Fitting a helical minibinder to a tetratricopeptide repeat protein

The site on this Nostoc tetratricopeptide repeat protein poses a problem of mixed chemistry. Along a largely helical surface, aromatic and aliphatic side chains alternate with small residues, polar groups and charges. A binder must cover the nonpolar patches without crowding them or leaving buried polar groups unpaired.

Target sequence, possibly one domain of the protein: MLADIYNDRGLAHFALQDNQAAMLDFNLAIRLNANDYRAYFNRACACGRNGDNFGAVRDFSQVIRLNPSNAQAYVNRGVAQYRVSLNASLLLREEWK

Starting binder, 68 residues: MTERQRELLALLFRAYVDFKYDKARAKSLASGDHGDDDAGTPTIAEYEQAAEYFDEELREILREFERR

Structure prediction before any mutation:
């Protein structure tokens, strides 16, 4: 399936640390098959690497919607939520100085 | 309290609640026969340690808020 090809190419770009190319391919894979949670999972990981923790939460939420028994998706969404909280805490502390 | 401070505090509480839910759900799903960890993701034990740090960070934020 063409979506699987883009997902696999995106994973190769991700492994090579080319996050922009990886994101483009994961976006294409999702556009071609919006029901395959693999591409959402992979895009969420790429979002996390880019520091886009809100994007990671959104995409891991799609993984959970499509496969609600995926323990790894809950672990990774939780990590992304924790990273959101760390940034919010840092910003609050800056305002209290 | 400024509007920005209120927004950041609301974000912090929401992230905390969602984190605790995800922790509990992951723990329930990762019973003993699901213990194979992939590289780049935390184990349940590492997740538990992060939860302790998150609890402490939240308590510190609330204490600072009460002082002001």
């Amino acid at each position: 399936m063409l979506a699987d090809i883009y997902n696999d190419r995106g994973l190769a770009h991700f492994a090579l640390q080319d996050n922009q190319a990886a994101m483009l391919d994961f976006n294409l894979a999702i556009r071609l098959n919006a029901n395959d949670y693999r591409a959402y999972f992979n895009r969420a990981c790429a979002c996390g690497r880019n520091g886009d923790n809100f994007g990671a939460v959104r995409d891991f939420s799609q993984v959970i919607r499509l496969n609600p028994s995926n323990a790894q998706a809950y672990v990774n969404r939780g990590v992304a939520q924790y990273r959101v909280s760390l940034n919010a805490s840092l910003l609050l502390r800056e305002e209290w100085k | 309290m400024t509007e920005r401070q209120r927004e950041l505090l609301a974000l912090l509480f929401r992230a905390y609640v969602d984190f605790k839910y995800d922790k509990a759900r992951a723990k329930s799903l990762a019973s003993g026969d699901h213990g194979d960890d992939d590289a780049g993701t935390p184990t349940i034990a590492e997740y538990e340690q992060a939860a302790e740090y998150f609890d402490e960070e939240l308590r510190e934020i609330l204490r600072e808020f009460e002082r002001r």

The binder lays two helices against the site. Helix 1 runs from R4, paired with target E95, past D22, paired with target R77, to L29 beside target A71. Helix 2 returns across target V75 and Y82 to W96. Each design is made from, and compared with, the best one so far, called the template. All structures here are models, and every verdict on binding is computed rather than measured.

1. The changes D22->E, A50->R and F54->M give a large predicted loss. In the template, binder D22 forms a salt bridge with target R77, A50 grazes target Y82, and binder F54 rests on target Y82 and S85. The variant has no reliable modeled pose, so its contacts cannot be read. A longer acid, a bulky new cation or the missing ring could each be responsible.

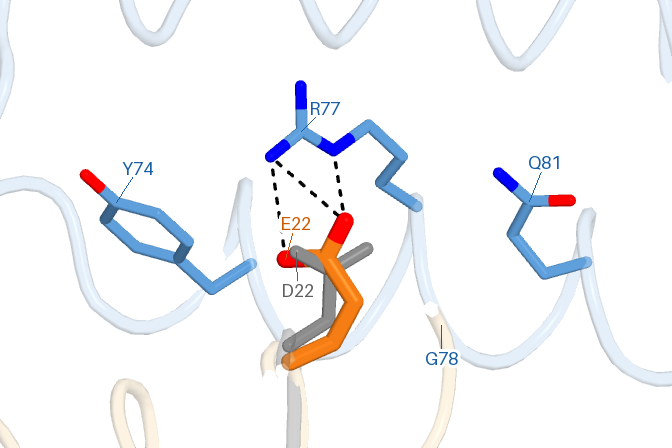
D22->E beside target Y74, R77, G78 and Q81, with the old side chain gray, the new one orange and target residues blue. In every panel, a dashed line is a polar contact in that particular model; only those that persist from model to model count as bonds in the text.

2. L12->I, in helix 1, is predicted to boost binding. Leucine lies against target S85, whereas isoleucine meets A88 and S89, a turn further along the target helix. Branching close to the backbone may suit the shallow surface made by these small residues. Nearby, binder A15 picks up target Q81, while L11 gives up target V84 and A88. This design becomes the template.

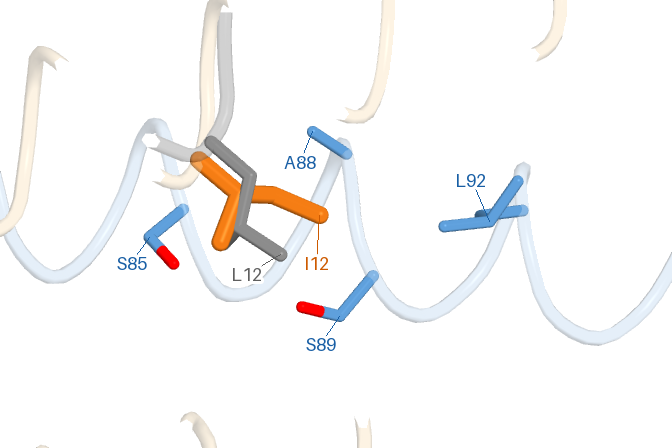
L12->I with target S85, A88, S89 and L92.

3. With D22->I, the design scores far below the template. Aspartate lies against target Y74 and R77 and offers the arginine an opposite charge, which a hydrocarbon cannot do. The model no longer settles on a dependable pose. Because this change stands alone, it shows that position 22 matters, probably in part through its salt bridge.

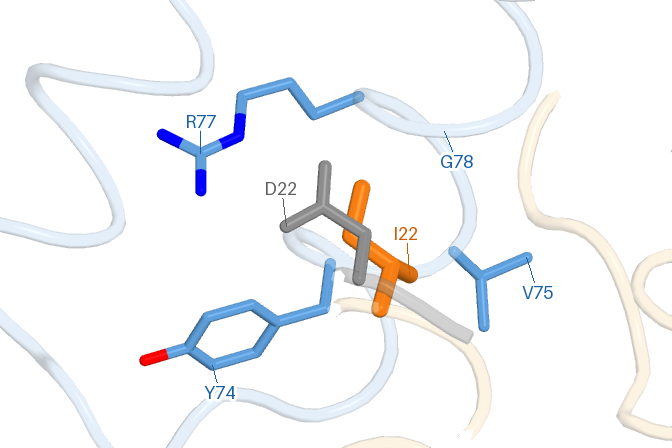
D22->I laid onto the template's pose, near target Y74, V75, R77 and G78.

4. Together, L11->A, Q49->E and E60->A are predicted to diminish binding. Binder L11 reaches the ring of target F54, but alanine only brushes target A88. In helix 2, position 49 has no lasting target contact in either form, and position 60 remains at the fringe of target R93. Lost hydrophobic contact at position 11 is the likeliest cause, though it is not isolated.

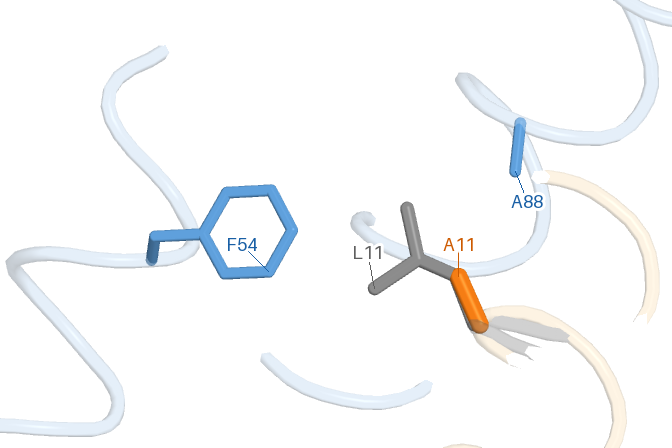
L11->A with target F54 and A88.

5. Y47->I, in helix 2, brings a large predicted gain. Tyrosine touches target V75 and G78, while isoleucine touches V75 alone. Elsewhere, binder D22 now meets target G78 and Y53 meets target Y82, although T41 loses a hydrogen bond to target Q72. A compact aliphatic group plausibly fits the valine better than a ring does and lets neighboring residues settle. The template now carries I12 and I47.

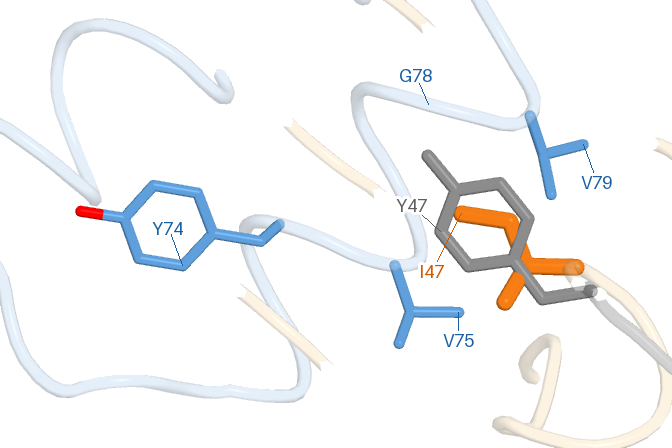
Y47->I with target Y74, V75, G78 and V79.

6. The design with L11->I, D22->E and E64->D scores far below the template. Binder E22 keeps the salt bridge to target R77 and adds a hydrogen bond to Q81, and D64 still lies on target W96. However, I11 trades target F54 for A88, and binder L9, A50 and I61 lose contact with target W96, Y82 and L92, respectively. Weaker packing may outweigh the extra hydrogen bond, but no single change can be blamed.

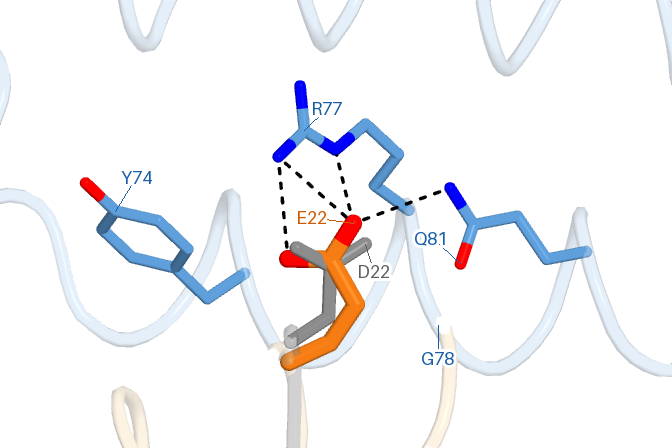
D22->E with target Y74, R77, G78 and Q81.

7. D22->P, R25->E and L29->M are predicted to diminish binding sharply. All three original residues lie along helix 1 against target Y74, with L29 also covering target S69 and A71. No trustworthy pose emerges for the variant. Proline removes the partner of target R77 and tends to break a helix, so it is a natural suspect, although the other changes may contribute.

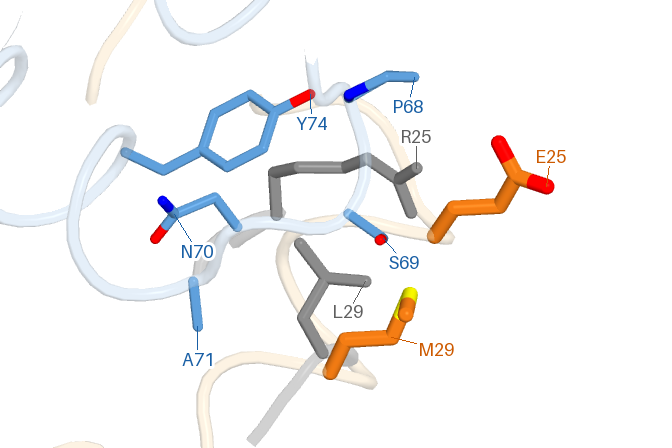
L29->M and R25->E laid onto the template's pose, near target P68, S69, A71 and Y74.

8. F19->L produces a predicted loss. Both side chains reach from helix 1 to target G78 and Y82, and the small shifts elsewhere do not clearly explain the result. Glycine leaves a hollow on a helix surface, and a broad, flat ring may fill it better than leucine does.

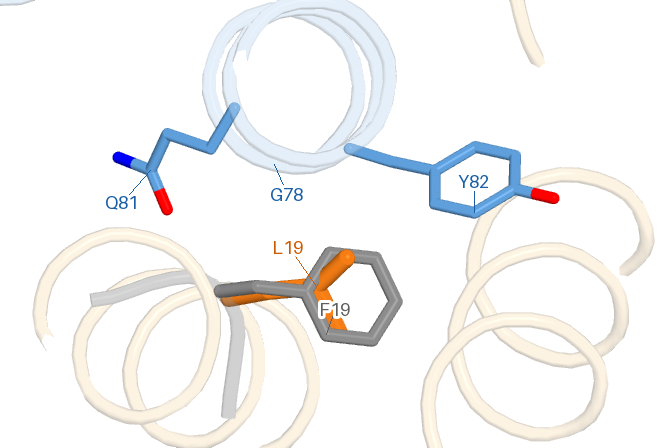
F19->L with target G78, Q81 and Y82.

9. Combining L11->V, I12->L and A15->H gives a design that scores below the template. Binder H15 gains a hydrogen bond to target Q81 and contact with V84. But V11 meets target A88 in place of F54, and L12 leaves A88, keeping S89 and forming a backbone hydrogen bond to S85. Undoing the favorable change of design 2 and shortening position 11 could both cost binding, so histidine's own effect is unknown.

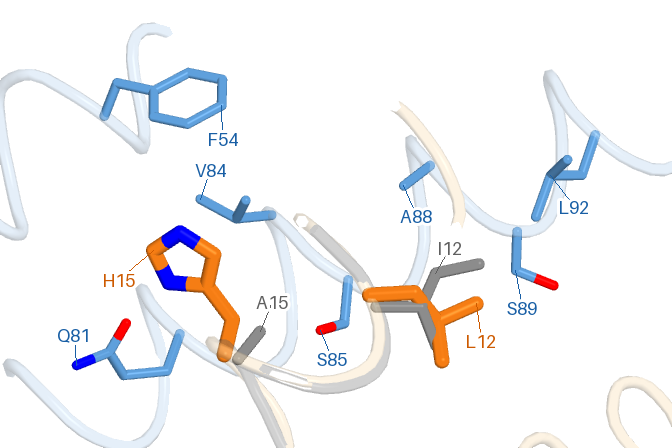
I12->L and A15->H with target Q81, V84, S85, A88 and S89.

10. A large predicted loss follows R25->W, F54->Q and I61->K. In the template, binder R25 lies on target Y74, binder F54 on target Y82 and S85, and I61 on target L92 and W96. The variant's placement is too uncertain to interpret. Putting polar groups at two hydrophobic positions of helix 2 probably weakens its packing, and the bulky tryptophan may also interfere.

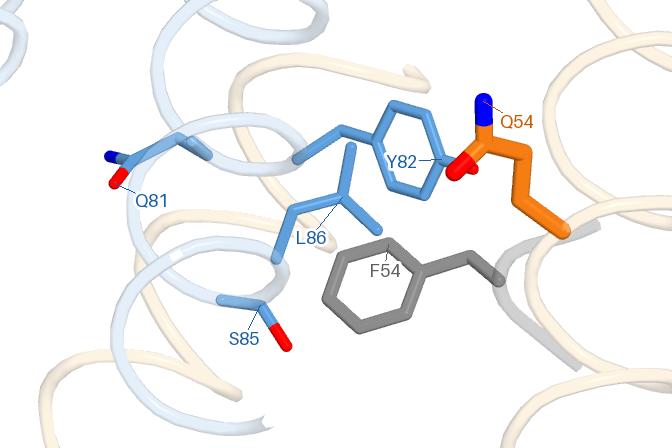
Binder F54->Q laid onto the template's pose, near target Q81, Y82, S85 and L86.

11. R4->P, L9->A and A30->S are predicted to diminish binding greatly. Binder R4 forms a salt bridge with target E95, and L9 covers target L92 and W96. Neither replacement keeps a steady hold on the target, while position 30 only skims target A71 before and after. The start of helix 1 thus loses both a charge pair and hydrophobic contact, which likely accounts for the result.

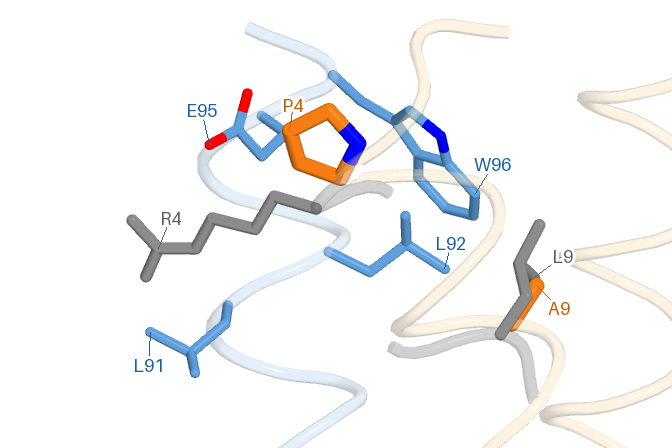
L9->A and R4->P with target L91, L92, E95 and W96.

12. I47->H scores below the template. Histidine still touches target V75, so the contacts alone say little. Both rings tried here, tyrosine and histidine, carry polar groups and fare worse than isoleucine, suggesting that the valine is best matched by a compact, wholly nonpolar partner.

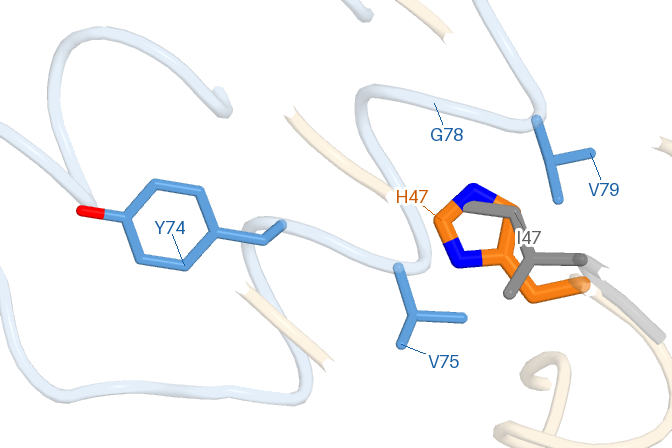
I47->H with target Y74, V75, G78 and V79.

13. A26->V, T43->A and A50->V yield a predicted gain. In helix 1, V26 keeps alanine's contact with target Y74 and extends to V75. In helix 2, A43 only grazes target A71 and V75, and V50 stays on target Y82. Binder R25 gains a hydrogen bond to the backbone of target P68, and E46 gains one to Q72, though some packing is lost, including binder F19 on target Y82. Fuller coverage of V75 may help, but the credit belongs to the set, and all three changes enter the template.

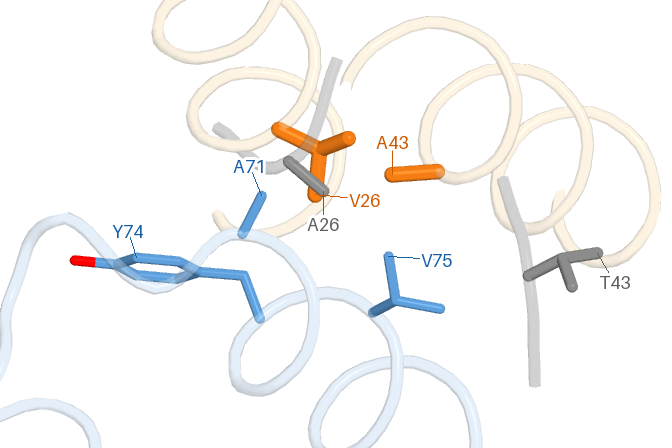
A26->V and T43->A with target A71, Y74 and V75.

14. Q5->S leaves predicted binding about level. Near the start of helix 1, glutamine rests on target L92 and E95, whereas serine scarcely reaches them. Binder L9 regains target W96, which may compensate. The position appears tolerant, and the template keeps Q5.

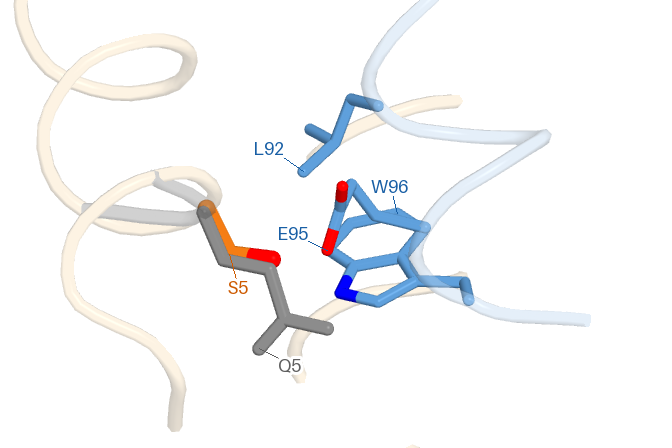
Q5->S with target L92, E95 and W96.

15. With R25->A, the design scores about the same as the template. Alanine loses the hydrogen bond to the backbone of target P68 but still touches Y74. A bond at the edge of the site may be worth little because water can replace it. The template keeps R25.

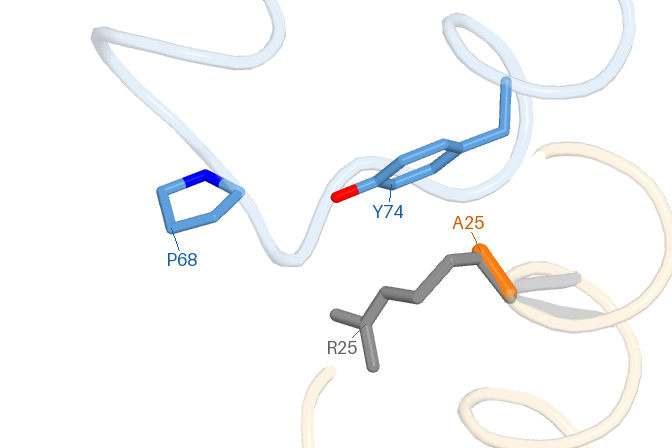
R25->A with target P68 and Y74.

16. E57->D makes no clear difference to predicted binding. Glutamate reaches from helix 2 to form hydrogen bonds with target S85 and S89 and to touch L86. The shorter aspartate bonds to target Y82 instead, and binder E60 forms a salt bridge with target R93. One polar arrangement seems to substitute for another, and the template keeps E57.

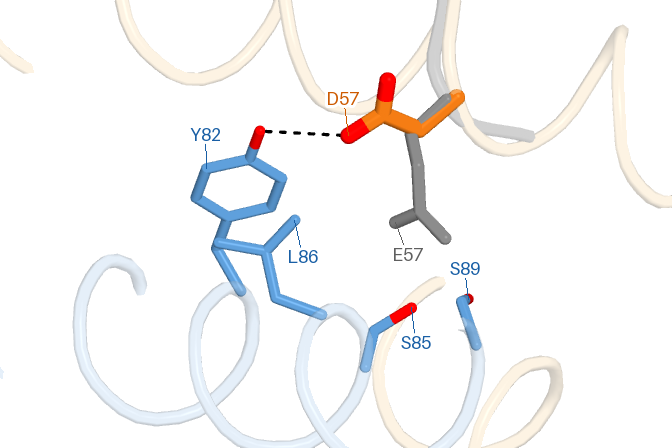
E57->D with target Y82, S85, L86 and S89.

The best design overall is design 13, which carries L12->I, A26->V, T43->A, Y47->I and A50->V. It scores far above the starting binder, and its interface is modeled with confidence.

Final sequence: MTERQRELLALIFRAYVDFKYDKARVKSLASGDHGDDDAGTPAIAEIEQVAEYFDEELREILREFERR

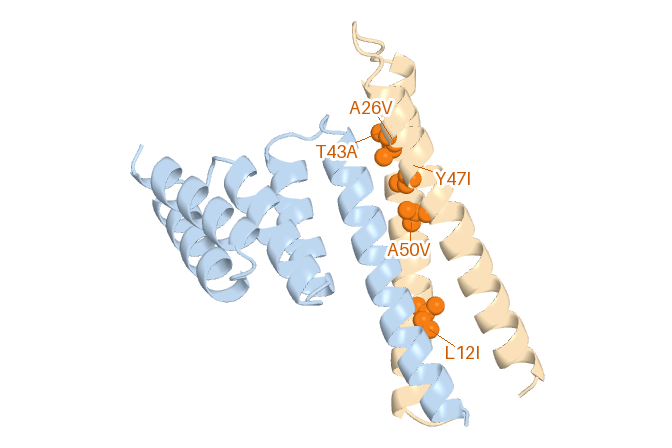
The final complex, with the target pale blue, the binder pale orange and side chains that differ from the start as orange spheres.

For this target, the predictions favor closely fitted nonpolar side chains along both binder helices, supported by well-placed charges. The clearest preferences, each shown by a single change, are isoleucine at binder position 47 against target V75, isoleucine at 12 against target A88 and S89, phenylalanine at 19 over target G78, and aspartate at 22 beside target R77. They argue against polar rings at 47, leucine at 12 or 19, and a hydrocarbon in place of the acid at 22.

Grouped changes give weaker support to small hydrophobes at binder positions 26 and 50, leucine at 11 to reach target F54, and arginine at 4 to pair with target E95. They also favor keeping binder F54 on target Y82, and binder L9 and I61 on the patch formed by target L92 and W96. Prolines in helix 1, glutamate at 22, and polar residues at binder 54 and 61 appear only in designs with large predicted losses. Positions 5, 25 and 57 each accept a shorter side chain, and an added hydrogen bond is no assurance of a predicted gain when packing is lost alongside it.